# Editing a nanobody against a Vibrio DUF2059 protein

Our target was a DUF2059 domain-containing protein from Vibrio ichthyoenteri, possibly just one domain of it: MILLSTMSWLSSAQESELLEKAVKTLQVVEFADTVKFTYGYLCAENDIDSDLAELCGKMDKVPNEVYYTVVAPYFAQYVTSEEMDIVLNFWQSEEGKALNAKLNYAMETGDASALTEEDFLLSENMEPEGLTKFIDTEEIQMQVNRALLKAILAY

Our starting binder was this nanobody: EVQLQASGGGLVQAGGSLRLSCAASGSISGNYVVAWYRQSPGKERELVAKSFIDLTAYADSVKGRFTISNDAAKNTVDLQMNSLKPEDTAVYYCNARKSSFLKIRGFGDDVWGQGTQVTVSS

The predicted pose of the binder on its target:
Amino acid sequence: MILLSTMSWLSSAQESELLEKAVKTLQVVEFADTVKFTYGYLCAENDIDSDLAELCGKMDKVPNEVYYTVVAPYFAQYVTSEEMDIVLNFWQSEEGKALNAKLNYAMETGDASALTEEDFLLSENMEPEGLTKFIDTEEIQMQVNRALLKAILAY
Amino acid sequence: EVQLQASGGGLVQAGGSLRLSCAASGSISGNYVVAWYRQSPGKERELVAKSFIDLTAYADSVKGRFTISNDAAKNTVDLQMNSLKPEDTAVYYCNARKSSFLKIRGFGDDVWGQGTQVTVSS
Repeated sequence: MILLSTMSWLSSAQESELLEKAVKTLQVVEFADTVKFTYGYLCAENDIDSDLAELCGKMDKVPNEVYYTVVAPYFAQYVTSEEMDIVLNFWQSEEGKALNAKLNYAMETGDASALTEEDFLLSENMEPEGLTKFIDTEEIQMQVNRALLKAILAY
Repeated sequence: EVQLQASGGGLVQAGGSLRLSCAASGSISGNYVVAWYRQSPGKERELVAKSFIDLTAYADSVKGRFTISNDAAKNTVDLQMNSLKPEDTAVYYCNARKSSFLKIRGFGDDVWGQGTQVTVSS
């Protein structure tokens, strides 16, 4: 307890730098576009509840920075600064940019045929353990999604 | 990974009720868009209802008669069907799509359960 608390203790300046790096990492992976794509899947229905209707009307109006700022504290609890470097280095590389262009095309058109098994393996191999845990821990992702929905609806 | 099993179908008179259950092999609350679809013979599969977190959506044809709900303790997403009509006769399927942090993780296949038959007699 005390040992774990001491080992994870950061100064206020160090915490701010980590959160800024988390925001940058979320920007580079285009996290806000991914959220809008996922939540937008719900918006195609004619008979939606009032909260979903409000979400659908607001989510494209909410600045992407709000999405990053809401999620950054959750992200930074699981992904270390060194792990963020791995993510940043890959997705800003020529190979990562090429993969991201394929993903953007697939999202815009619905045509994912250019994505290969090699593309999925490449992305998986460049996922550090903390990022995999963040993505795959359902309790964490539930908290993230609820925080995002609350922030969008409050905007 | 997550596997789905739909159950609760059967034969019922028009005006009756049924409750369908989509059981998951793991937790699906909070991180999956869960949907019910149905397919009648000779027709394409159509959406019935969706659920994500506390949000729901329904097809016009079932509004006010069907209610989707989740039970995180049981790892189920249920479809309560009231005021059933003969045109509700179909095989009902549940589907789950994981919401994703990374774009590439969003292009995996949806998870589908085996169907459960609902037959509404007049």

The site was largely helical. The nanobody's CDR3 lay among hydrophobic target residues such as F31, L131 and I135, bordered by acidic E30, E127 and D136. CDR2 met the target's Y41, L42 and N145, while CDR1 reached its E138.

Every structure and binding effect here came from computation, not experiment. Numbering runs sequentially along each chain, without an antibody scheme. Each step edited the nanobody that was the current lead, and only an improvement replaced it.

## Y58S+F101L

We began with Y58S+F101L. In CDR2, Y58 only grazed the target's D47, whereas F101 in CDR3 sat among its L26, F31, F75, L131, F134 and I135.

Predicted binding hardly changed. Serine made no lasting contact, and leucine kept only the target's F31 and I135. The contacts don't explain why losing so much packing cost so little.

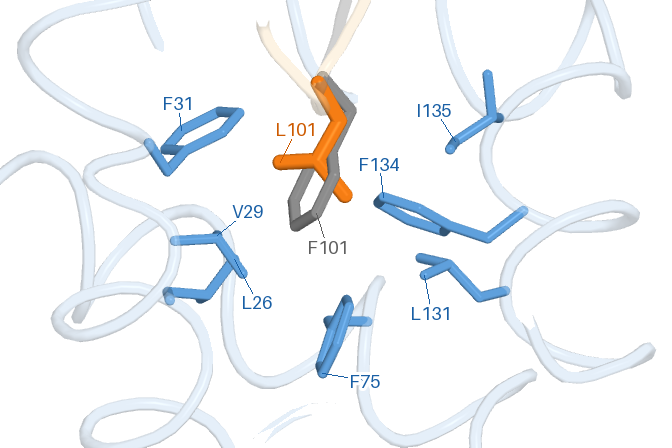
F101L near the target's F31, F75 and I135, with the old side chain gray, the new one orange and target residues blue. Here and below, any dashes link polar atoms that lie close in one sampled model; the description keeps to bonds found in a majority of the models.

## L102I

Next door, L102I changed the branching of a CDR3 side chain that touched the target's V29 and I135.

The modelled interface held level. Isoleucine kept the target's I135 and traded V29 for L131, so one small hydrophobic residue apparently served as well as another.

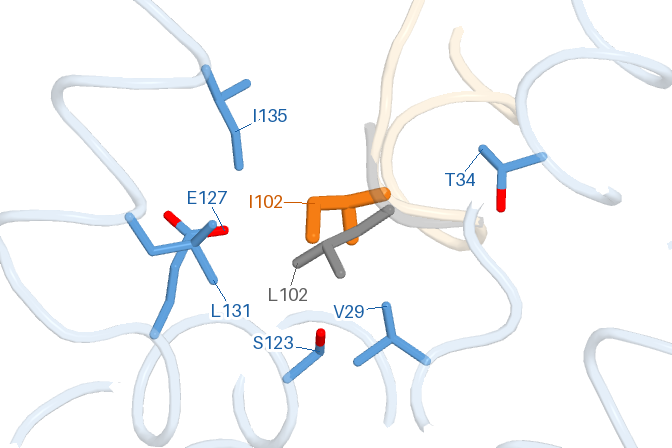
L102I beside the target's V29, L131 and I135.

## F52S

F52S removed a CDR2 ring that rested against the target's Y39, L42 and N145.

This was about as good a predicted binder as the current lead. Serine touched only the target's L42, but the nanobody's L55 picked up Y39, perhaps compensating for the ring.

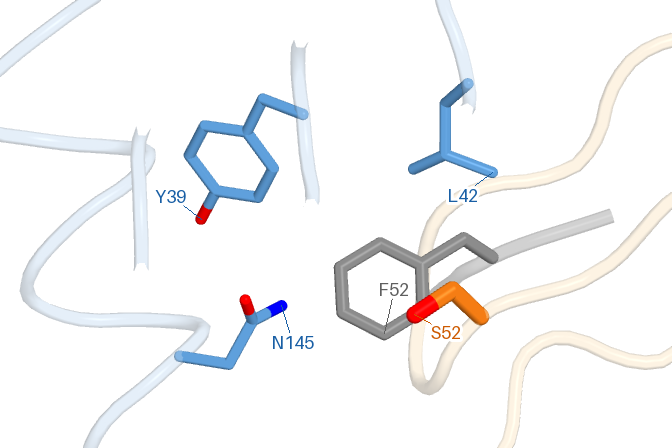
F52S with the target's Y39, L42 and N145.

## S27H+F52D

In S27H+F52D, the same ring was exchanged along with a CDR1 serine that hydrogen-bonded to the target's E138.

The modelled interface deteriorated sharply. Histidine kept the bond and aspartate formed one with the target's Y39, but the nanobody's V33 lost the target's Y41 and L42. Since serine had been tolerated at 52, a charge beside hydrophobic surface was a likelier problem than the missing ring, though histidine may have contributed.

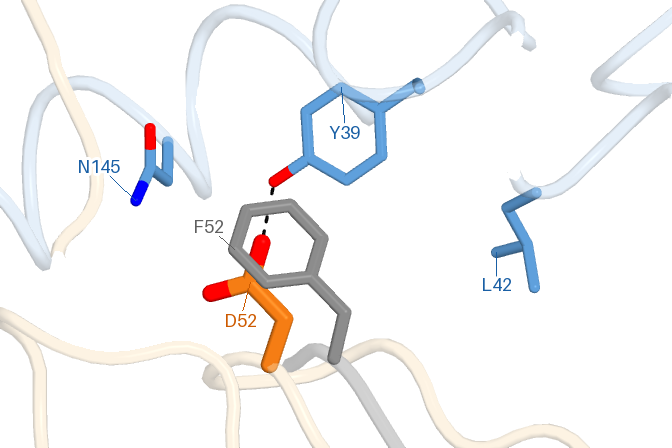
F52D alongside the target's Y39, L42 and N145.

## L102F

Back in CDR3, L102F put a ring where leucine touched the target's V29 and I135.

The result was a better predicted binder, and it became the current lead. Phenylalanine kept both partners and added the target's F31, F75, L131 and F134. It probably filled this hydrophobic pocket more completely than leucine or isoleucine could.

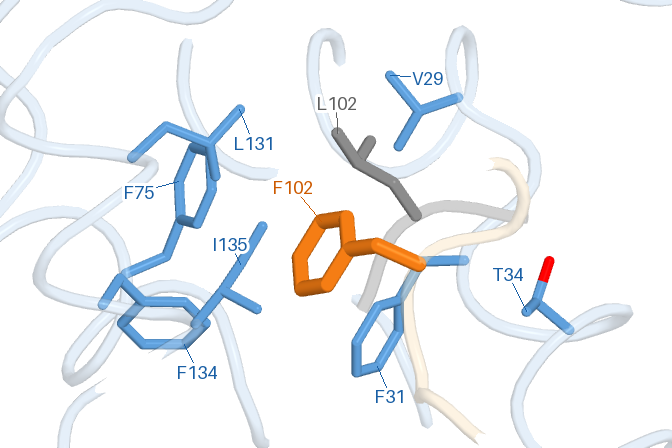
L102F among the target's V29, F31, F75, L131, F134 and I135.

## D54T+Y58H+F102R

D54T+Y58H+F102R altered that ring and two CDR2 residues. D54 had contacted the target's M142, hydrogen-bonded to N145 and salt-bridged to R146, while Y58 shared a backbone hydrogen bond with the target's D49.

This made a far poorer predicted binder, in a shifted pose. Arginine left most of the pocket and paired with the target's E127 and D136. Threonine lost the salt bridge, and histidine bonded to the target's D47 instead. The new charge pairs seemingly could not repay these combined losses.

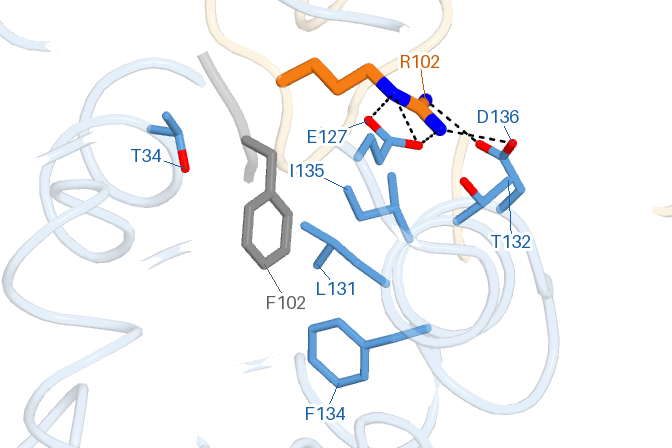
F102R near the target's E127, I135 and D136.

## R105M

R105M replaced a CDR3 arginine that lay against the target's I135 and formed salt bridges with E127 and D136.

The modelled interface deteriorated. Methionine preserved the contact with the target's I135 but neither bridge, which suggested that this acidic rim rewarded positive charge.

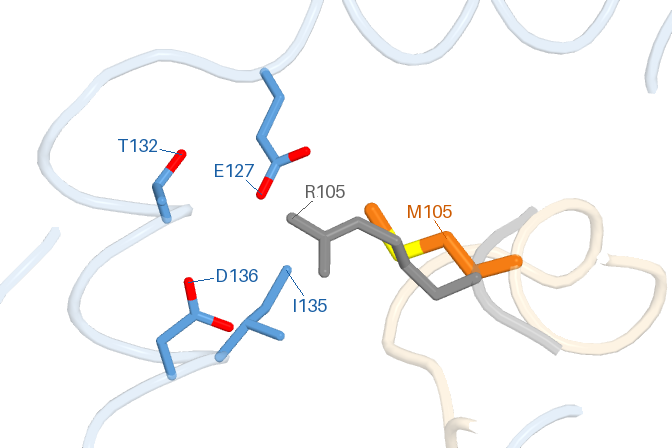
R105M with the target's E127, I135 and D136.

## F101Y+F102I+K103Y

F101Y+F102I+K103Y changed three CDR3 neighbours. With F102 in the pocket, F101 now lay against the target's F31, V35, Y39, V144, N145 and L148. K103 touched the target's T34, L103 and M107, salt-bridged to E30 and hydrogen-bonded to N100 and N104.

Predicted binding fell steeply. Y101 gained hydrogen bonds but lost hydrophobic partners, I102 reached only the target's V29 and I135, and Y103 gave up the lysine's whole polar network. Any of these losses could have mattered.

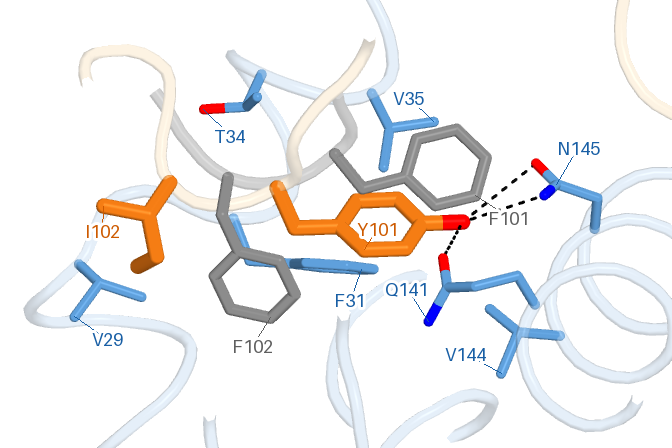
F101Y and F102I near the target's V29, F31, V35 and N145.

## S29A+I53L

S29A+I53L involved a CDR1 serine against the target's E138 and a CDR2 isoleucine against its Q141, M142 and N145.

The modelled interface improved, giving us a new current lead. Both replacements kept the same partners, and the nanobody's L55 gained the target's L55. A subtler fit may have helped, but the contacts neither explain the gain nor single out an edit.

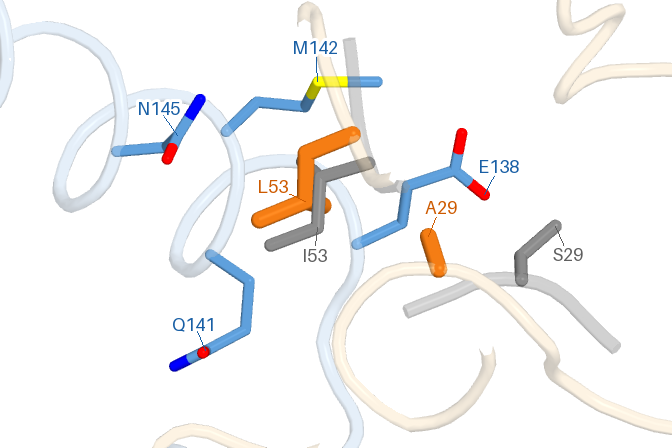
I53L and S29A with the target's E138, Q141, M142 and N145.

## F52Y+G106L

Then came F52Y+G106L. F52 now touched the target's T38 and L42, while G106 in CDR3 had no stable partner.

Predicted binding stayed roughly where it was. Tyrosine kept the ring's contacts, and leucine reached the target's T34, F37 and M107. The nanobody's F107 lost the target's F120, however, so packing may simply have been redistributed.

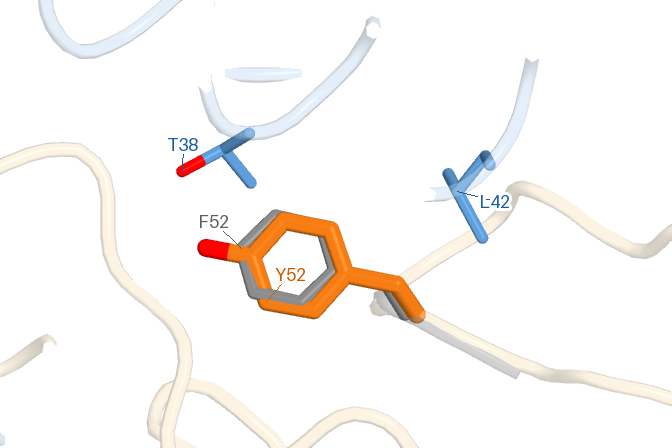
F52Y beside the target's T38 and L42.

## N31K+V33I+I104S

Consider N31K+V33I+I104S. In CDR1, N31 hydrogen-bonded to the target's D136, and V33 touched its Y41 and L42. In CDR3, I104 lay against the target's L103, F120 and S123.

The modelled interface neither gained nor lost appreciably. Lysine touched the target's D136 without a salt bridge, isoleucine kept only Y41, and serine hydrogen-bonded to S123. I104's packing looked dispensable, unless the other edits masked its loss.

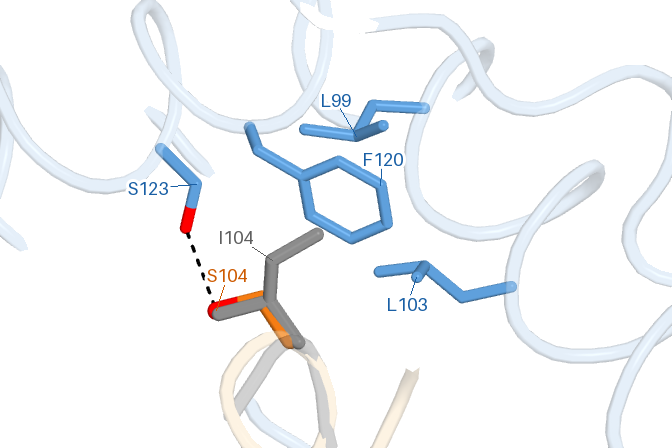
I104S near the target's L103, F120 and S123.

## N31K+D54E+I104F

N31K+D54E+I104F revisited two of those positions, with the same original contacts. It also lengthened D54, which touched the target's M142 and salt-bridged to R146.

A better predicted binder emerged and took over as the current lead. Lysine now formed a salt bridge with the target's D136, and glutamate kept aspartate's partners. Phenylalanine reached a different patch: the target's V29, W91, E127, L131 and I135. Both the aromatic packing and the new bridge were plausible contributors, though neither was isolated.

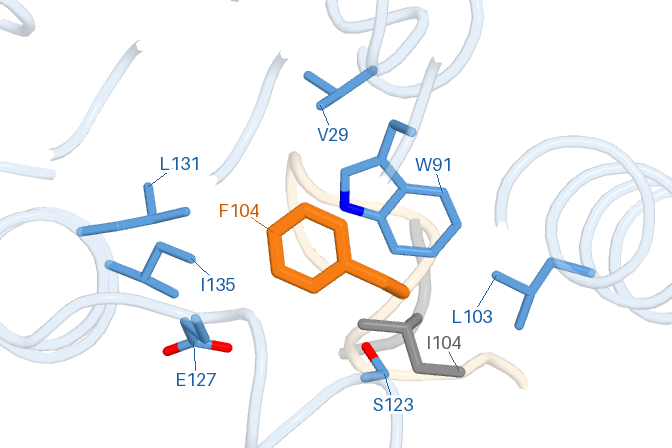
I104F among the target's V29, W91, E127, L131 and I135.

## K50Y+F101L

K50Y+F101L paired edits in CDR2 and CDR3. K50 lay along the target's Y41, L42 and E45, bonding to Y41's backbone and salt-bridging to E45. F101 still spanned the target surface from F31 to L148.

The modelled interface deteriorated badly. Tyrosine retained only the target's L42, and leucine met just F31, V35 and T38. F101L had been tolerated earlier, but in different surroundings, so we could not blame the lost lysine alone.

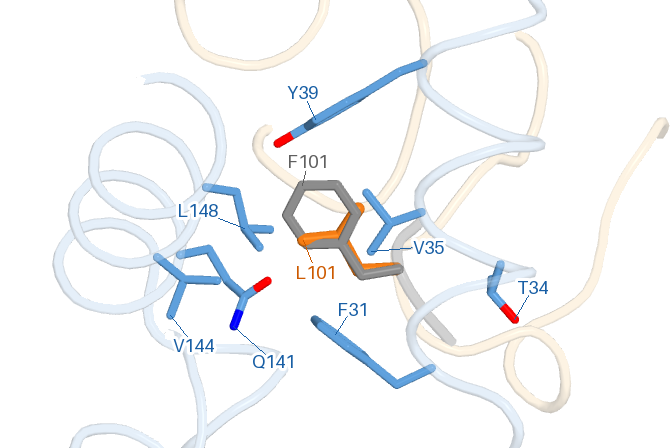
F101L with the target's F31, V35, Y39, V144 and L148.

## K31Y

K31Y exchanged the CDR1 lysine that formed a salt bridge with the target's D136.

It yielded a poorer predicted binder. Tyrosine touched the target's I135 and hydrogen-bonded to both the side chain and backbone of D136. Those neutral contacts were apparently worth less here than the charge pair.

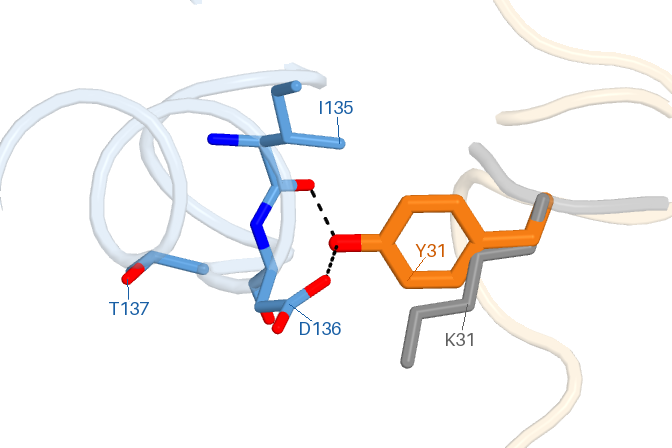
K31Y next to the target's I135 and D136.

## V33Y

V33Y enlarged a CDR1 residue whose only partner by now was the target's Y41.

Predicted binding weakened. Tyrosine reached the target's T38, Y41 and L42 and bonded to T38's backbone, but the nanobody's F52 lost L42. The larger ring may have crowded its neighbour.

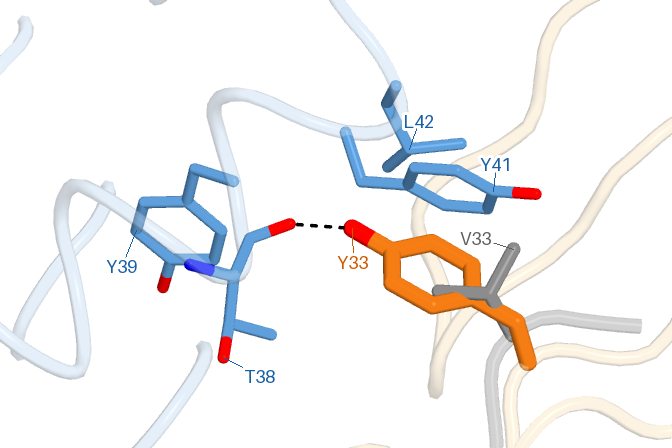
V33Y beside the target's T38, Y41 and L42.

## V33P+R105V+G106Q

In V33P+R105V+G106Q, V33 started against the target's Y41, R105 lay on its I135 and bridged E127 and D136, and G106 had no steady partner.

The modelled interface deteriorated greatly, and the pose moved. Proline kept the target's Y41, valine touched F120, and glutamine found no lasting contact. Losing the salt bridges probably hurt, as with R105M, and adding proline or removing glycine may also have strained the loops.

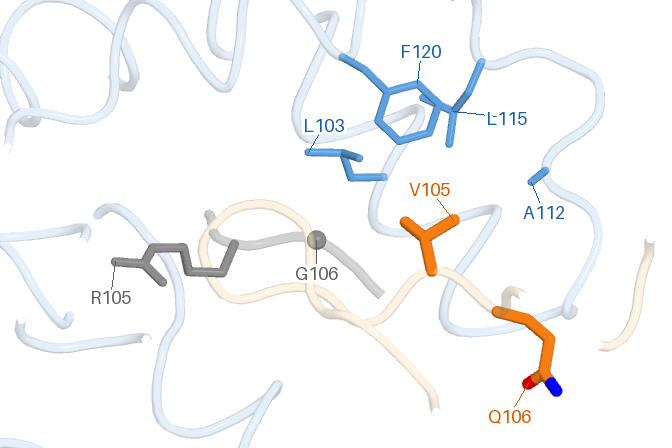
R105V and G106Q near the target's L103, A112, L115 and F120, with the old binder laid onto the new pose.

## What this target favored

The best design carried S29A+N31K+I53L+D54E+L102F+I104F: EVQLQASGGGLVQAGGSLRLSCAASGSIAGKYVVAWYRQSPGKERELVAKSFLELTAYADSVKGRFTISNDAAKNTVDLQMNSLKPEDTAVYYCNARKSSFFKFRGFGDDVWGQGTQVTVSS

It was a far better predicted binder than the start, with a confidently modelled interface.

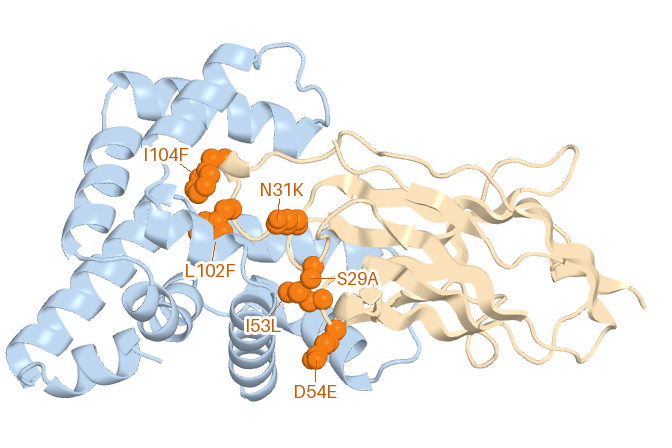
The whole final complex, with the target pale blue, the binder pale orange and side chains that differ from the start as orange spheres.

The predictions favored an aromatic CDR3 core against the target's hydrophobic surface around V29, F31 and I135. The clearest case was phenylalanine at nanobody position 102. F101 and F104 extended that packing, though their effects were never isolated.

Around this core, the models favored complementary charges, especially the nanobody's K31 against the target's D136, and its R105 against E127 and D136. Evidence from combined edits also supported keeping K103 facing the target's E30, K50 facing its E45, and an acid at 54 facing its R146.

Nanobody position 52 tolerated neutral residues of different sizes, while 33 seemed to prefer a compact hydrophobic one. The predictions argued against neutralizing the salt bridges, putting a bulky ring at 33 and, less certainly, placing a charge at 52 or 102.